Q: Which surface of the target does this binder cover?

A: The target is PhoU, the phosphate-specific transport system accessory protein from Candidatus Cloacimonadota. The binder, a 63-residue minibinder, lays two helices across a mostly helical surface that includes a short loop, nonpolar side chains and a cluster of charged ones. All structures and binding outcomes here are computed predictions, not measurements.

Q: The target sequence is: MLETRIQELKQMLISEAGLVEKMVSLSVDGLYKNIPSLLENVLALEDQVNQTELEIDDKCITTIALYQPEARDLRLILMIYRINNDLERLADQAVNISESTAHLMDNPVVYELPELEQMKSNTLTMLKNSLDALVKEDVALSHQVCSEDNTVDSLNRQIYHHLVELIQANPILTSQYLHLLRIAKNLERIADLSTNIAENTIYLAIGKVVRHRSEDIPPISS

The starting binder is: MTKAELFADSTERIAYYLGLLADVYRAAEEGGDLTKEEIDAMWDRVVGGFIDMAERHEAALRS

The first mutant changes E to M at position 58, in the binder's second helix. The glutamate rests against target I172 and hydrogen-bonds to S175 and to the backbone of T174 and S175. Would this mutant lose grip?

A: No, its predicted grip tightens greatly, and it becomes the baseline, the design that further substitutions build on. M58 keeps the I172 contact without the hydrogen bonds. The binder also shifts: its I14 reaches target P171 and its L18 reaches I167 and Q168, while its F7 and T11 leave the target loop. A nonpolar neighbour may suit I172 better, though the shift could matter too.

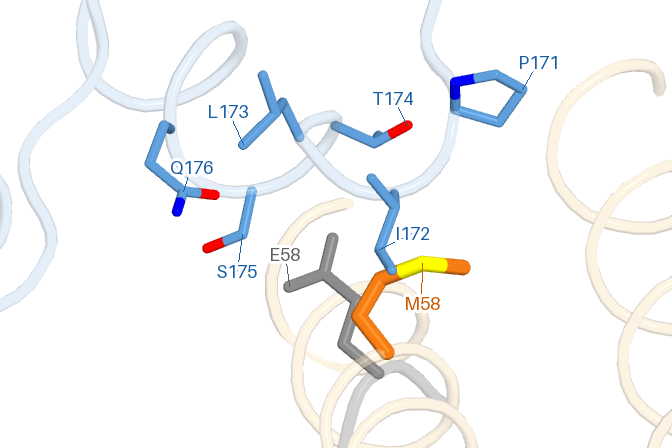
E to M at position 58 near target residues P171 to Q176, with the old side chain gray, the new one orange and the target's residues blue. These views use one predicted model apiece and draw its polar contacts as dashes; the discussion ignores those that don't recur across predictions.

Q: S10, in the binder's first helix, has no steady target contact. Does S to Y at position 10 give a tighter hold?

A: The prediction says yes, and Y10 joins M58 in the baseline. The tyrosine lies against target P171 and hydrogen-bonds to its backbone, and binder F7 and T11 regain contact with that proline. The larger side chain probably spans a gap that serine cannot, and aromatic rings stack well on proline.

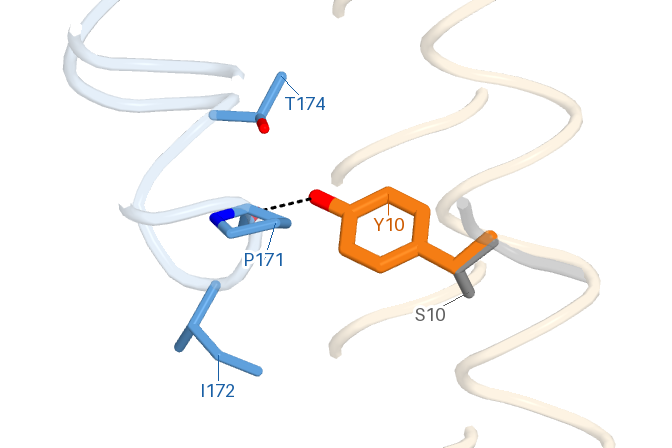
S to Y at position 10, with target P171, I172 and T174.

Q: Binder L18 nestles against target V164, I167 and Q168. True or false: L to S at position 18 leaves binding about equal to the baseline's?

A: True, as modelled, so the baseline stays. S18 has no steady partner, and binder T11 loses target P171. The leucine's contacts appear dispensable.

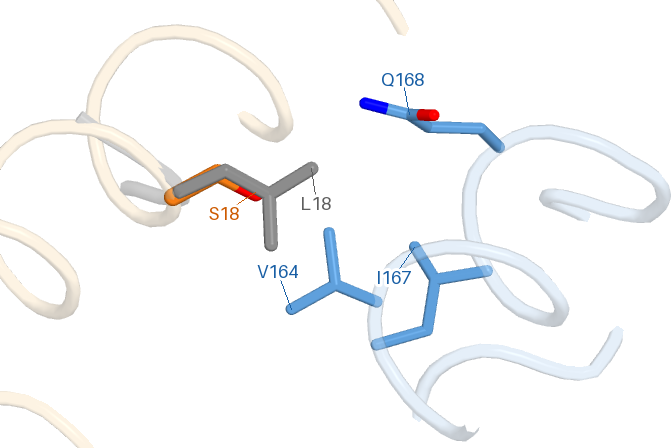
L to S at position 18, with target V164, I167 and Q168.

Q: Binder A54 sits against target T174 and S175. Does binding go down with A to L at position 54?

A: Yes, predicted binding falls, so alanine stays. Leucine keeps both contacts and adds target L178, but binder L18, I51 and E55 lose their respective contacts with Q168, H179 and S175. Binder D40 also comes near the like-charged target E188. Extra bulk in a close-fitting spot may disturb the rest of the interface.

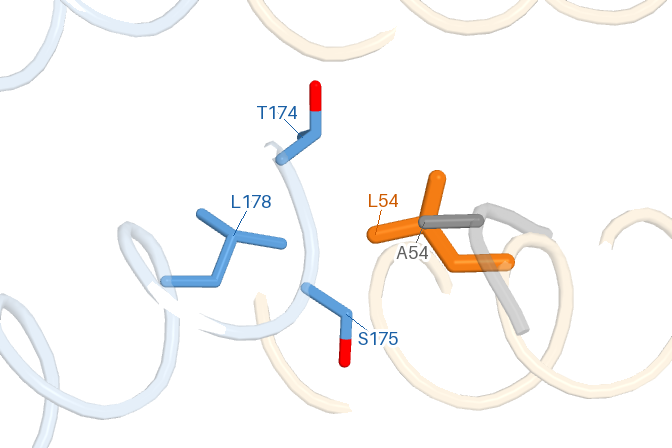
A to L at position 54, with target T174, S175 and L178.

Q: E29, in the binder's first helix, only grazes target R157. Would E to H at position 29 loosen the grip?

A: No, the computed grip is about the same, and the substitution is not kept. Histidine grazes R157 too, so one marginal contact seems to replace another. Binder E55 loses its hydrogen bond to target S175 at no evident cost.

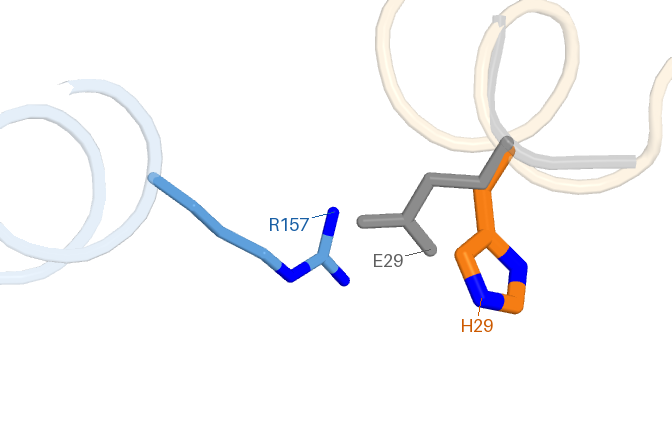
E to H at position 29, with target R157.

Q: Binder Y25 leans on target Y160. Does the mutant with Y to V at position 25 hold on more tightly?

A: Seemingly not; its predicted hold is similar, and Y25 remains. Valine still meets Y160, which suggests that this contact does not need an aromatic ring.

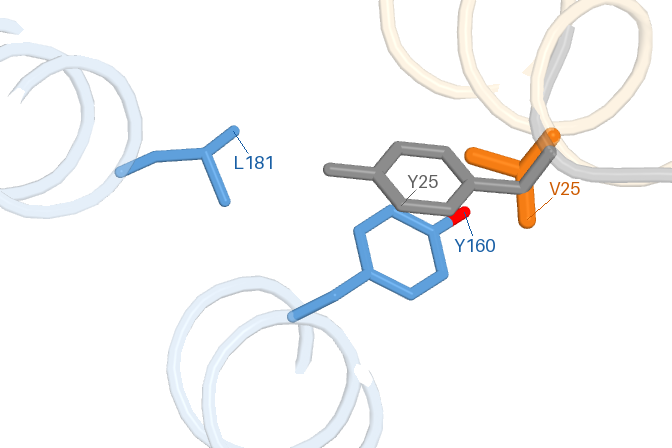
Y to V at position 25, with target Y160 and L181.

Q: D44, in the binder's second helix, forms a salt bridge with target R189. Is it true that D to G at position 44 binds about as well as the baseline?

A: It is, in the prediction, and the baseline is unchanged. The bridge disappears, as do binder D40's backbone hydrogen bond and packing with R189. D40 keeps its own salt bridges, which may make the one from D44 redundant.

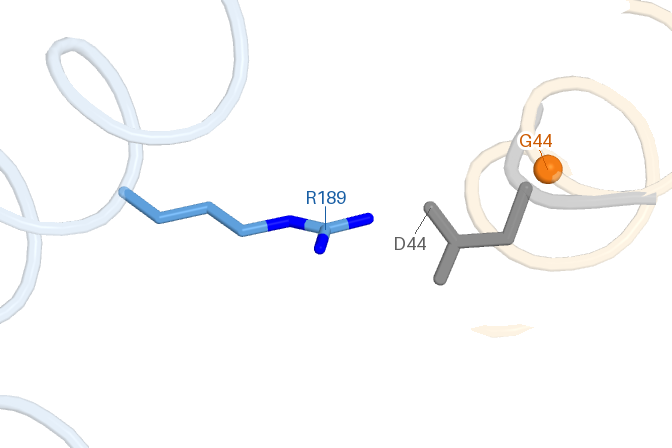
D to G at position 44, with target R189.

Q: Binder F7 touches P171 and I172 in the target loop. After F to Y at position 7, does binding drop?

A: No, it is expected to stay level, and F7 is retained. Tyrosine touches only I172, binder E55 loses its bond to target S175, and binder D40 approaches target E188. The added hydroxyl appears to find nothing useful.

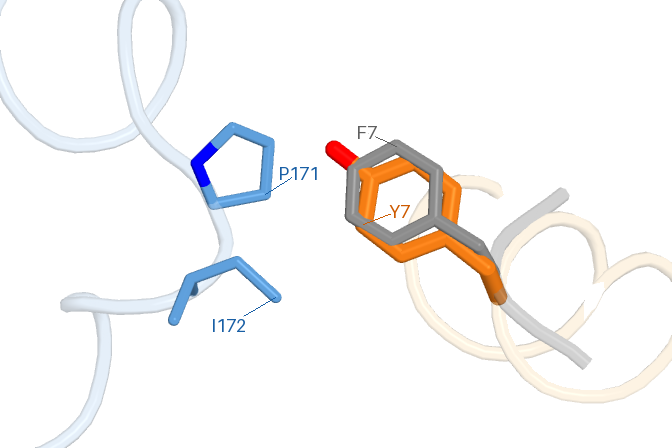
F to Y at position 7, with target P171 and I172.

Q: Back at binder E29, with its faint contact to target R157, would E to A at position 29 cost any grip?

A: No, the modelled grip is much the same, so the baseline stands. Alanine has no steady target contact, implying that the glutamate itself contributes little.

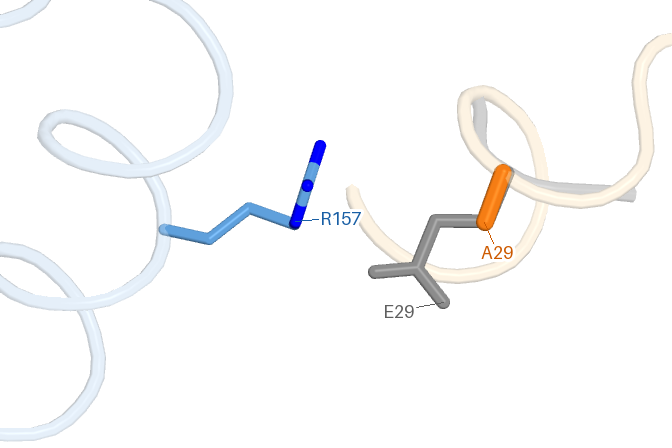
E to A at position 29, with target R157.

Q: Binder Y10 rests on target P171 and bonds to its backbone. Does Y to Q at position 10 tighten the hold?

A: Seemingly not; the predicted hold loosens sharply, and Y10 stays. Glutamine makes no steady contact. Binder I14 loses P171, L18 trades target I167 and Q168 for Y160, and binder A15 meets Q168. Glutamine can donate a hydrogen bond but, like serine, lacks the ring that probably anchors this helix on the loop.

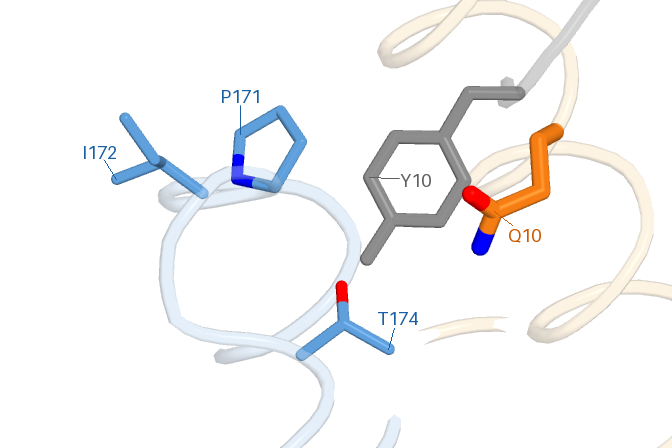
Y to Q at position 10, with target P171, I172 and T174.

Q: K36, in the binder's second helix, forms a salt bridge with target E188 while lying near the like-charged K185. True or false: K to L at position 36 binds about equally?

A: False; it is predicted to bind far worse and is dropped. Leucine has no steady target contact. Losing the attraction to E188 likely outweighs any relief from repulsion by K185.

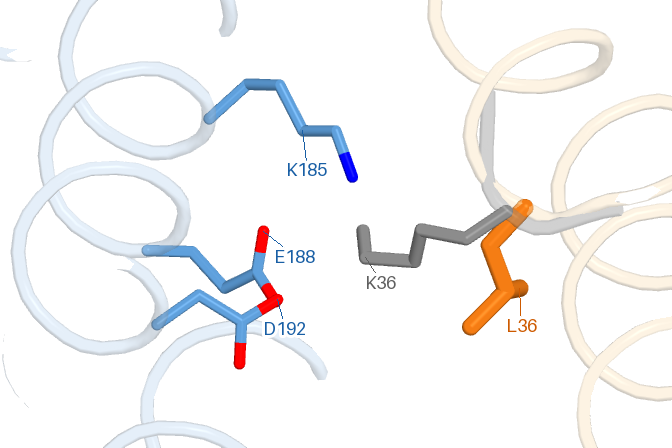
K to L at position 36, with target K185, E188 and D192.

Q: The baseline's E29 still just brushes target R157. Does binding go down with E to R at position 29?

A: Yes, computed binding falls steeply, so E29 remains. Arginine finds no steady partner, and the first helix's contacts rearrange. Binder Y10 loses its hydrogen bond to target P171, I14 leaves P171 and L18 leaves I167, while binder T11, A15 and L18 pick up target T174, Q168 and Y160. Since alanine and the mostly neutral histidine are tolerated, repulsion between a full positive charge and R157 is a plausible cause.

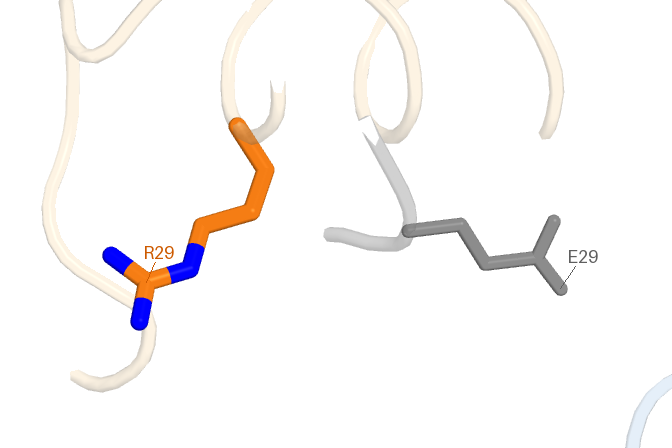
E to R at position 29, with the old binder laid onto the new pose and no target residue close enough to draw.

Q: Would F in place of binder D44, the salt-bridge partner of target R189, loosen the grip? That is D to F at position 44.

A: No, the predicted grip holds about steady, and the baseline keeps D44. The ring lies against target K185, N186 and R189. Binder D40 loses its backbone bond and packing with R189, and binder T11 loses target P171. With glycine also tolerated, this position seems permissive.

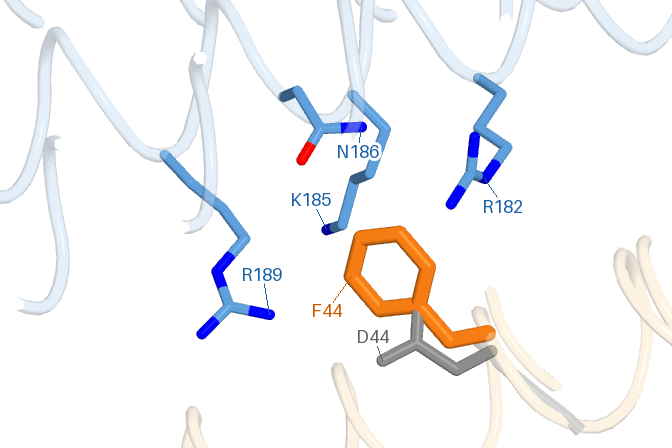
D to F at position 44, with target R182, K185, N186 and R189.

Q: A22, in the binder's first helix, scarcely reaches target Y160. Does A to M at position 22 give a firmer hold?

A: Seemingly not; the modelled hold is far weaker, and alanine stays. Methionine contacts target R157 and Y160, and binder E37 gains a salt bridge with target R89. These gains do not explain the result, though the longer side chain may keep the helix from seating well.

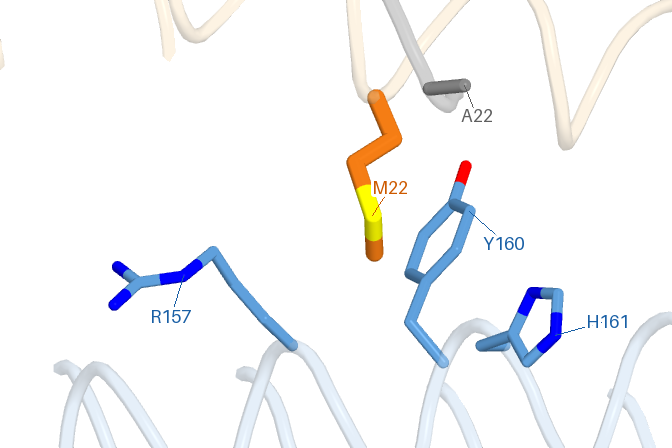
A to M at position 22, with target R157, Y160 and H161 and the old binder laid onto the new pose.

Q: Binder T11 touches target P171. Is it fair to claim that T to L at position 11 roughly matches the baseline?

A: Yes, their predicted binding is about equal, and T11 is kept. Leucine also touches P171, while binder F7 loses that contact. Threonine's hydroxyl appears unnecessary here.

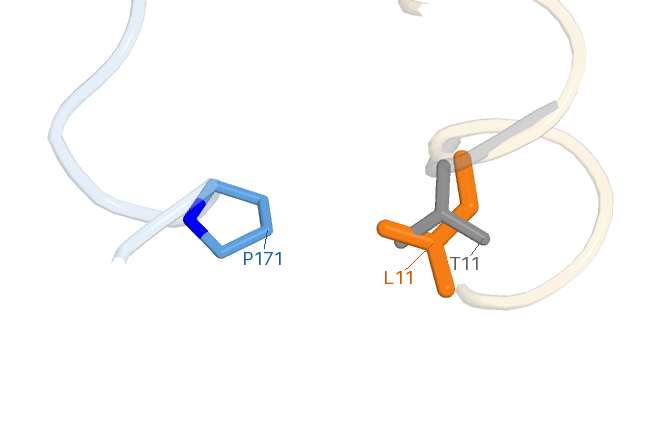
T to L at position 11, with target P171.

Q: I51, in the binder's second helix, fits against target L178 and H179. Does binding fall after I to N at position 51?

A: Yes, predicted binding falls a long way, so I51 stays. The mutant cannot be placed reliably on the target, leaving its contacts unknown. A polar amide probably cannot replace isoleucine's hydrophobic packing.

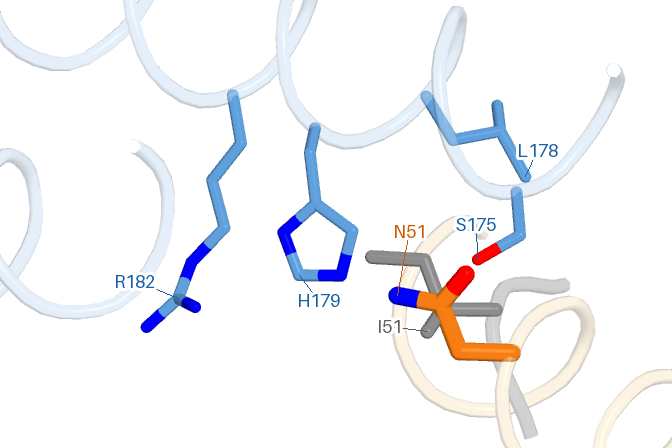
I to N at position 51, with target S175, L178, H179 and R182 and the mutant laid onto the earlier design's pose.

Q: Binder L18 contacts target V164, I167 and Q168. Would L to M at position 18 weaken the grip?

A: No, the expected grip is about the same, and L18 remains. Methionine keeps V164 and I167 but not Q168. Together with the serine mutant, this suggests that the position accepts quite different side chains.

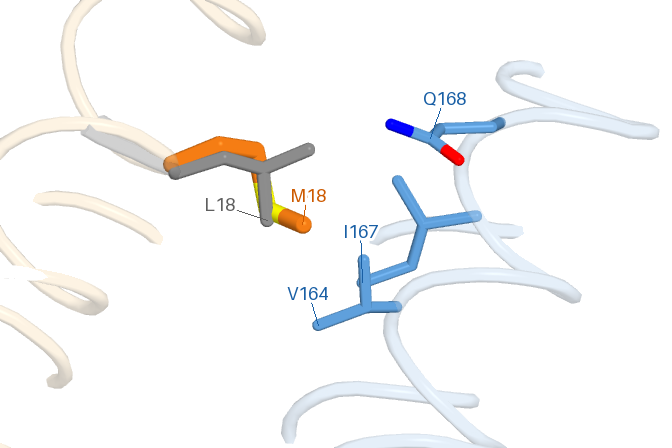
L to M at position 18, with target V164, I167 and Q168.

Q: Which design comes out best overall?

A: The one carrying E to M at position 58 and S to Y at position 10. It is predicted to bind far better than the start, with a confidently modelled interface.

Its sequence is: MTKAELFADYTERIAYYLGLLADVYRAAEEGGDLTKEEIDAMWDRVVGGFIDMAERHMAALRS

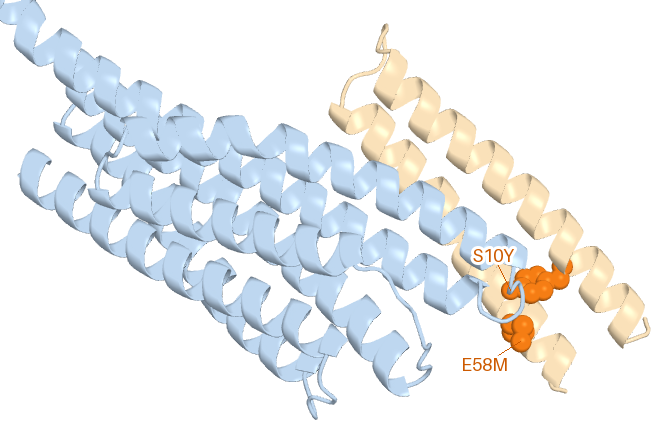
The whole final complex, with the target pale blue, the binder pale orange and the changed side chains, Y10 and M58, as orange spheres.

Q: What does this target want from a binder?

A: At the target loop, the predictions favor tyrosine at binder position 10 against P171 and methionine at 58 against I172. Along the second helix they favor a hydrophobic residue at 51, against target L178 and H179, and a positive one at 36, paired with target E188. Binder D40 and W43 also contact the area around target K185, but no mutant tests them.

Binder positions 7, 11, 18, 25 and 44 tolerate the substitutions tried, without predicted gain. The predictions favor keeping 22 and 54 small, even though larger residues add contacts there, and avoiding arginine at 29, glutamine at 10, leucine at 36 and asparagine at 51.